A histidine on an exposed helix marks one side of the binding site on the bacterial ribonuclease VapC, with a leucine-rich patch and a pair of acidic residues nearby. The binder is a helical miniprotein of 73 residues. Every structure and outcome here comes from a prediction model, so effects on binding are plausible estimates, not measurements.

Target: MPNSIVCVDASYVLRLLGSASPEAAPVQMWVESHEQGKIAVAPGLLYYEVVNALHRYVVKGQLTAAEARQLLELALDLEIELHSELDIHHQAFRMAEELALPAAYDAHYLALAKRLGAELWTADQRLARVASTVVDIVVVP

Starting binder: QKETDSDSKKTLIIRVLLRARLRFYSMFRRFIKAINNNGGIPIDEETRRALFKIFRKIFKEILNELQEILAAQ

Predicted structure:
Amino acid sequence: MPNSIVCVDASYVLRLLGSASPEAAPVQMWVESHEQGKIAVAPGLLYYEVVNALHRYVVKGQLTAAEARQLLELALDLEIELHSELDIHHQAFRMAEELALPAAYDAHYLALAKRLGAELWTADQRLARVASTVVDIVVVP
Amino acid sequence: QKETDSDSKKTLIIRVLLRARLRFYSMFRRFIKAINNNGGIPIDEETRRALFKIFRKIFKEILNELQEILAAQ
């Protein structure tokens, strides 16, 4: 039975989409999750953040608009379960205060991961340093 | 054609094929969901892993052939 869950944030998803090698850590982790039958989850805000990041890459000239659209379609196709229960926002606010985070967006990923007993996959080392005592975090390069 | 252009084409092909690989894994997840829903009996972990190995082998062969075709044009 599958039954482990992994929580992913936008930075992990963007590293996955931007990888240039099948040996890159985010790619290997993603492939292995399918072999292991893991369910990938994220807060409902995931794709708001992914869309914003892809748009900023286009504005900065780091992607063409056409490539950003293709990457967005791929991101939407990843079969990530989105969780948007209203009470997660109370937990996120509390966690942002307790961890002294400069913004509460990251706290939604932490709150969901903690609620589900899942590790969080991220590319954000600063988040990992602050929050590793409350959530198991795997940082990708 | 310049060596730089060839290197850029190779990099693009690799990225396109990596993205296609991710879509294949999404297809696998949807396929497992369809079997579980249509059969009424969830497949067990051993069977799911066996199906995953088959999908991975087939997708690897398809991607290798696509890489050869794209690199030749």

The binder's first helix runs from the target's Ala20–Pro22 loop, past Leu16 and Leu74, to Asp77 and Glu79. Both it and the second helix meet the target's His34. Each design is made from, and compared with, the best so far, called the parent. Swaps are always in the binder.

The first design has glutamine in place of Arg29 and alanine in place of Arg48, and it ranks far lower. In the parent, Arg29 hydrogen-bonds to the target's His34 and Lys38 backbone, and Arg48 to the backbone of His34 and Glu35. The shorter side chains probably cannot replace these bonds, although the complex is too uncertain to show it.

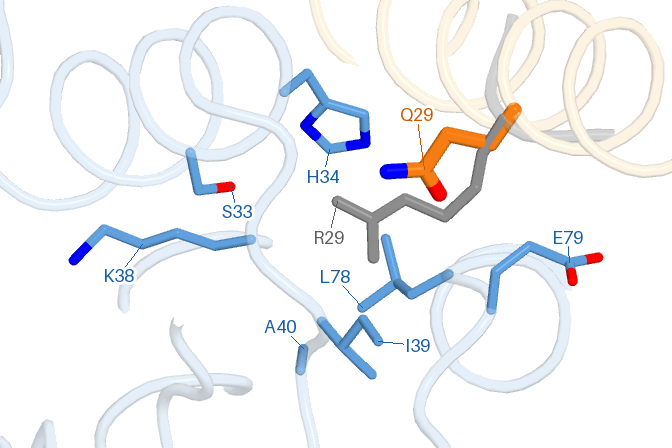
Glutamine (orange) in place of Arg29 (gray), overlaid on the parent's pose near the target's His34, Lys38 and Glu79 (blue). Dashes in these pictures mark polar contacts in a single prediction; the text follows the consensus of the predictions, so the two can differ.

With methionine in place of Arg30, asparagine in place of Arg48 and tyrosine in place of Phe52, predicted affinity falls sharply. No reliable pose emerges. Methionine cannot form Arg30's salt bridges to the target's Asp77 and Glu79, but the other swaps, both facing His34 and Glu35, may share the blame.

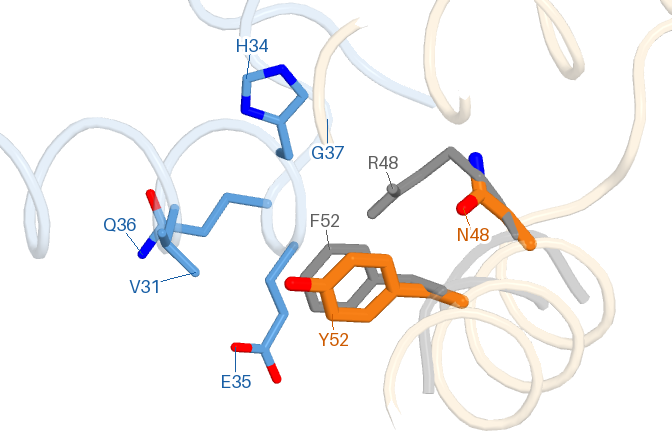
Asparagine in place of Arg48 and tyrosine in place of Phe52, overlaid on the parent's pose by the target's His34 and Glu35.

Lysine in place of Arg29, alone, is predicted to weaken binding. The charge stays, but the pose becomes uncertain. An amine offers fewer hydrogen bonds than a guanidinium group, which may matter for bridging the target's His34 and Lys38 backbone in this parent.

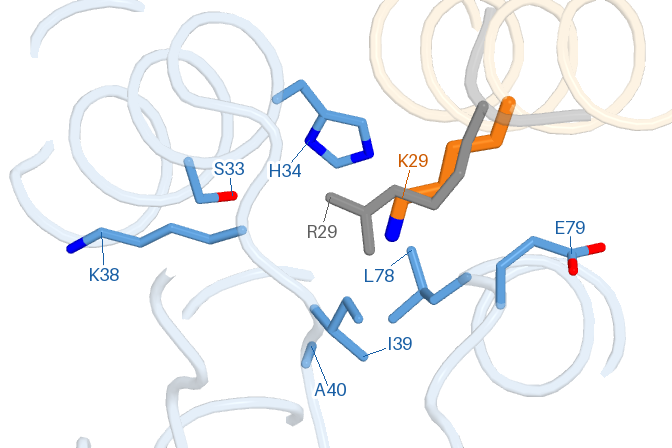
Lysine in place of Arg29, near the target's His34, Lys38 and Glu79.

Tryptophan in place of Arg29 ranks much lower, again without a dependable pose. The rigid, uncharged ring is presumably a poor match for the polar space between the target's His34 and Glu79.

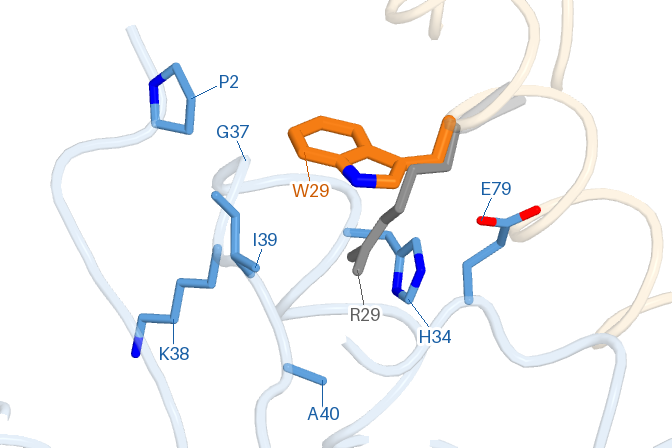
Tryptophan in place of Arg29, with the target's His34, Lys38 and Glu79.

The next design combines lysine in place of Ser26, arginine in place of Lys33 and asparagine in place of Arg48. Predicted binding is far weaker, and the binder's placement is unresolved. The small Ser26 sits against the target's Asp77 and hydrogen-bonds to its backbone, so lysine may crowd that spot, though its effect is not isolated.

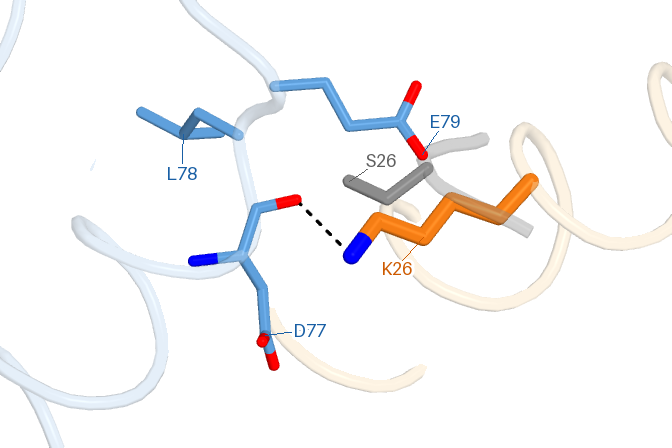
Lysine in place of Ser26, beside the target's Asp77, Leu78 and Glu79.

Leucine in place of Arg23, valine in place of Arg29 and threonine in place of Arg49 are together predicted to impair binding severely. Three positive charges disappear, including Arg23's, which pairs with the target's Asp77. Arg49 only grazes the target in the parent, so the other two are likelier causes, but there is no trustworthy pose to check.

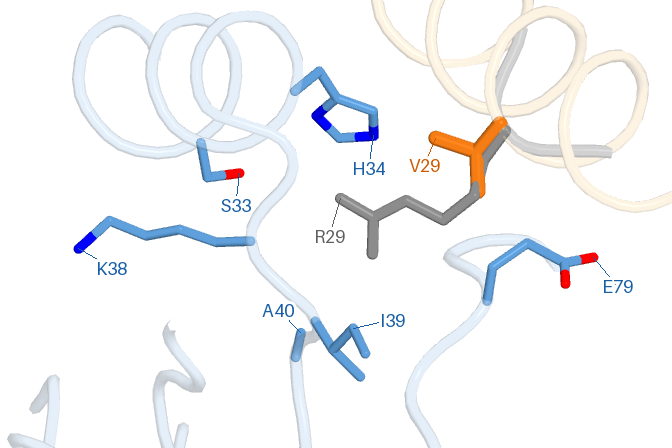
Valine in place of Arg29, overlaid on the parent's pose near the target's His34, Lys38 and Glu79.

With glutamine in place of Arg23 as the only swap, predicted affinity drops steeply and the pose is in doubt. Besides its salt bridge to the target's Asp77, the arginine lies along Leu74. Glutamine is shorter and neutral, so either reach or charge could be what is missing.

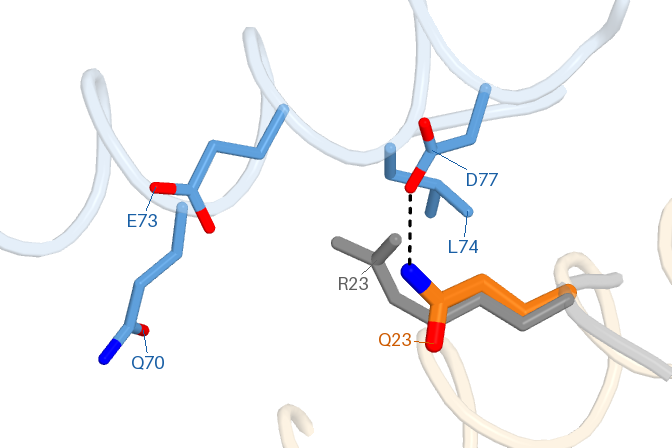
Glutamine in place of Arg23, near the target's Leu74 and Asp77.

Isoleucine in place of Phe52 ranks far below the parent, with no well-defined complex. The phenyl ring rests against the target's His34 and Glu35. A shorter, branched side chain probably cannot cover that surface, which suggests that hydrophobicity alone is not enough.

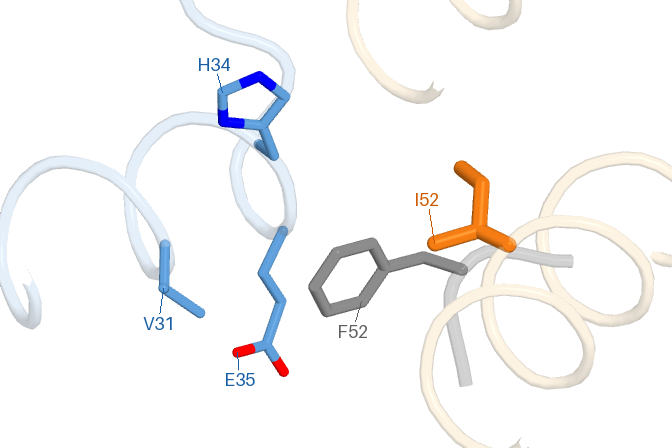
Isoleucine in place of Phe52, overlaid on the parent's pose by the target's Val31, His34 and Glu35.

Leucine in place of Tyr25 is predicted to strengthen binding. Both residues contact the target's Val31 and His34, so the contacts do not explain the gain. A compact aliphatic side chain may simply fit there more easily than a phenol. This design becomes the parent.

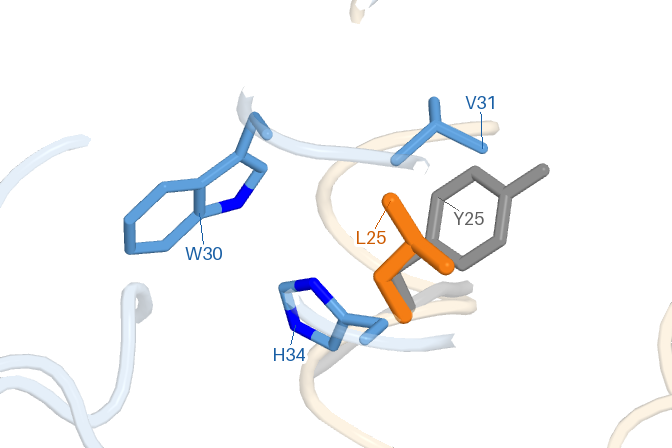
Leucine in place of Tyr25, with the target's Trp30, Val31 and His34.

With leucine in place of Arg21 and lysine in place of Arg29, predicted affinity rises. Leu21 only brushes the target's Val27 and Val31, but it removes a charge from beside these nonpolar residues. Lys29 stays against the target's Glu79 and gives up arginine's hydrogen bonds. Elsewhere, the binder's Leu22 reaches the target's Leu78 and its Phe52 reaches Val31, while its Arg23 loses the salt bridge to Asp77. Since Lys29 alone ranks lower in the starting binder, Leu21 or the inherited Leu25 may make the difference. Both swaps are carried forward.

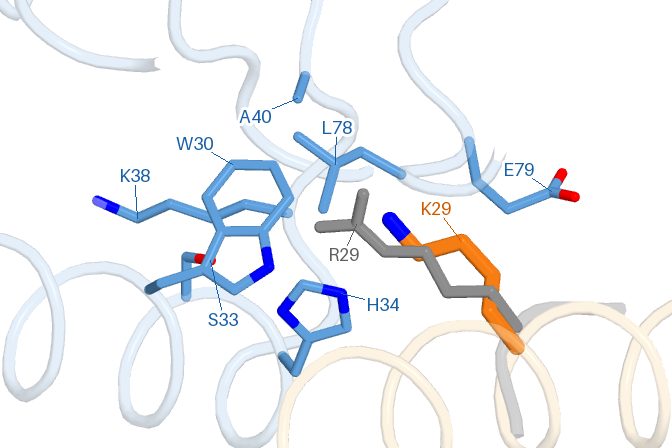
Lysine in place of Arg29, among the target's His34, Lys38 and Glu79.

Glutamine in place of Ile14 leaves predicted binding about the same. Isoleucine scarcely meets the target's loop, whereas glutamine lies against its Ser21. The binder's Arg19 gains a hydrogen bond to the target's Gln70 and its Arg23 regains Asp77, but its Arg15 and Leu18 lose loop contacts. These changes seem to cancel, and the parent stays.

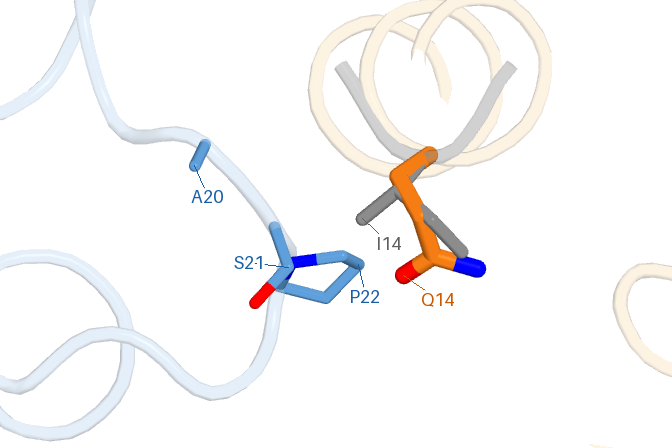
Glutamine in place of Ile14, by the target's Ala20, Ser21 and Pro22.

A design with isoleucine in place of Leu22 and histidine in place of Arg48 ranks much lower. Leu22 nestles among the target's Leu16, Trp30, Leu74 and Leu78, while isoleucine, branching closer to the backbone, misses Trp30 and Leu78. His48 makes only glancing contact and lacks arginine's hydrogen bonds to the target's backbone. Either loss could contribute.

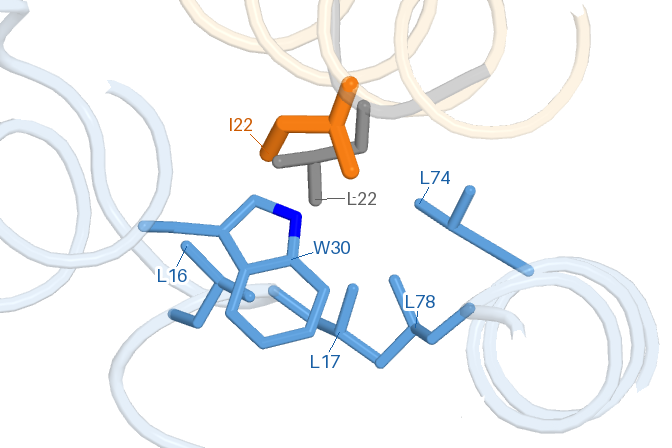
Isoleucine in place of Leu22, with the target's Leu16, Trp30, Leu74 and Leu78.

Glutamate in place of Lys29 with histidine in place of Arg30 is predicted to weaken binding greatly. Glu29 leaves the target's Glu79 for His34, and His30 hydrogen-bonds to Glu79 but forms neither of arginine's salt bridges. Trading two positive charges for a negative and a largely neutral residue probably suits this acidic patch poorly.

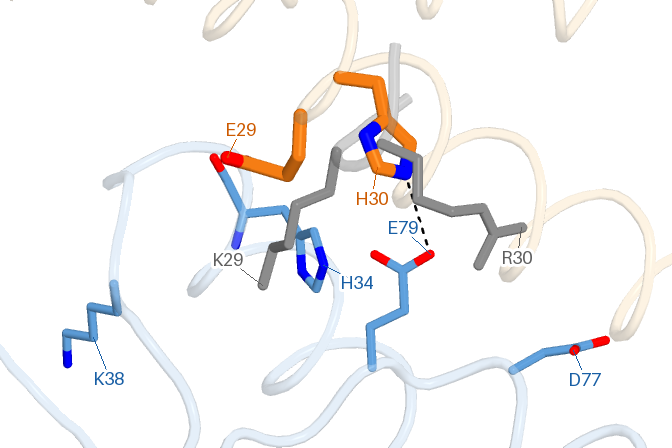
Glutamate in place of Lys29 and histidine in place of Arg30, near the target's His34, Asp77 and Glu79.

Glutamine in place of Ile14, histidine in place of Arg48 and lysine in place of Glu65 are together predicted to improve binding. Here His48 keeps the hydrogen bonds to the backbone of the target's His34 and Glu35, and also bonds to and rests on Gly37. Gln14 again meets the target's Ser21, and Lys65 has no lasting contact. Gln14 alone makes little difference, so His48, the added positive charge or the combination may be responsible. The result also points to Ile22 as the likelier problem in the earlier His48 design. All three swaps enter the parent.

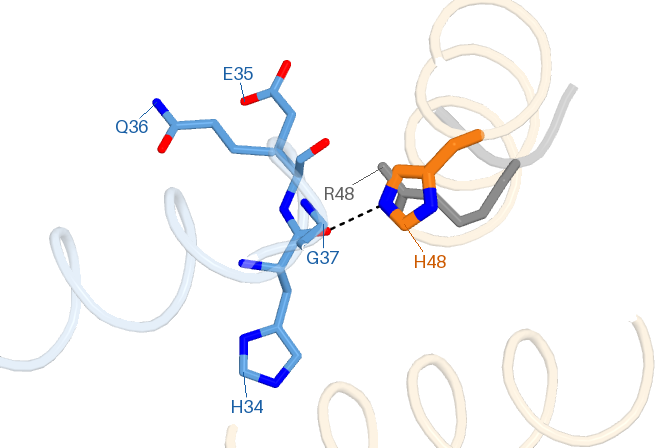
Histidine in place of Arg48, with the target's His34, Glu35 and Gly37.

With proline in place of Phe28, histidine in place of Lys29 and methionine in place of Arg56, predicted affinity falls a long way and no credible pose remains. Phe28 and Arg56 hardly touch the target in the parent, but proline is likely to disrupt the first helix. His29 also largely removes a charge beside the target's Glu79.

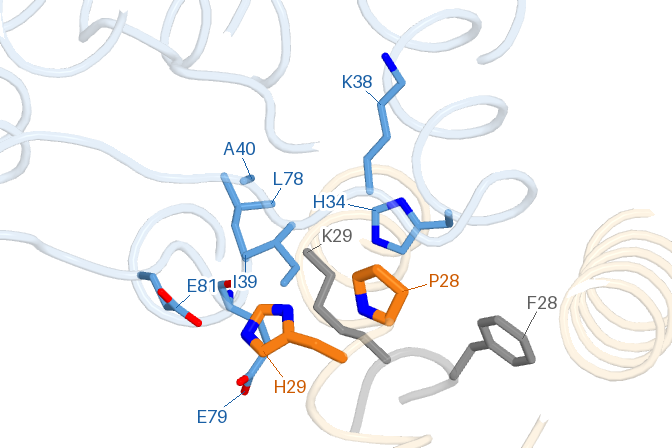
Proline in place of Phe28 and histidine in place of Lys29, overlaid on the parent's pose near the target's His34 and Glu79.

Lysine in place of Arg30 with arginine in place of Lys33 ranks level with the parent. Lys30 still forms salt bridges to the target's Asp77 and Glu79, and Arg33 to Glu79, although some contacts elsewhere lapse. Charge appears to matter more here than which basic residue supplies it. The swaps are not kept.

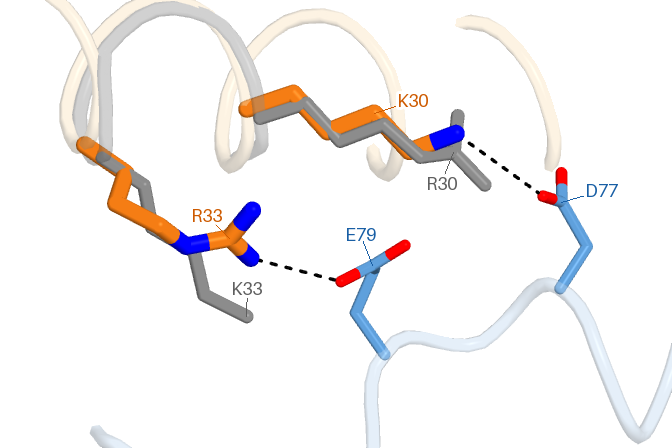
Lysine in place of Arg30 and arginine in place of Lys33, with the target's Asp77 and Glu79.

Lysine in place of Glu46 leaves predicted affinity essentially unchanged, and the parent stands. Neither residue holds a contact with the target, so extra positive charge away from the interface is evidently no sure route to a higher rank.

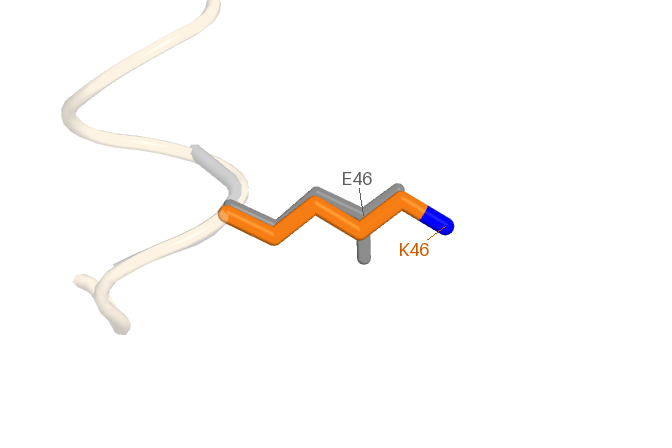
Lysine in place of Glu46, with no target residue close enough to be drawn.

The best design overall carries Gln14, Leu21, Leu25, Lys29, His48 and Lys65. It ranks far higher than the starting binder, and its interface is predicted with confidence.

Final binder: QKETDSDSKKTLIQRVLLRALLRFLSMFKRFIKAINNNGGIPIDEETHRALFKIFRKIFKEILNKLQEILAAQ

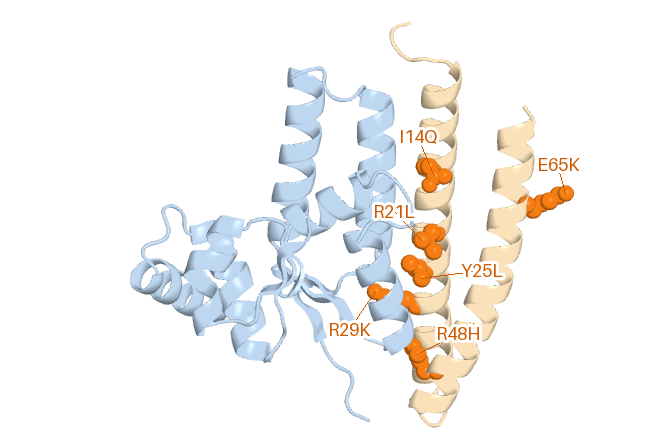
The final complex, with the target pale blue, the binder pale orange and side chains that differ from the start as orange spheres.

Against this target, the predictions favor a helix that is nonpolar in the middle and basic toward one end. Leucines at binder positions 18, 21, 22 and 25 cover the target's Leu16, Pro22, Val27, Val31 and His34, with direct evidence for leucine over tyrosine at 25. The binder's Arg23 lies along the target's Leu74, and its small Ser26 fits against Asp77. Binder positions 29, 30 and 33 face the target's Asp77 and Glu79 and appear to need arginine or lysine, with the choice at 29 depending on the surrounding residues. On the second helix, the predictions favor phenylalanine at 52 and a hydrogen-bond donor at 48, arginine or histidine, that reaches the backbone of the target's His34 and Glu35.

They disfavor glutamine at binder position 23, tryptophan at 29 and isoleucine at 52, each tested alone. On the less direct evidence of combined swaps, they also argue against isoleucine at 22, a long side chain at 26, proline at 28, short side chains at 48 and loss of positive charge opposite the acidic pair.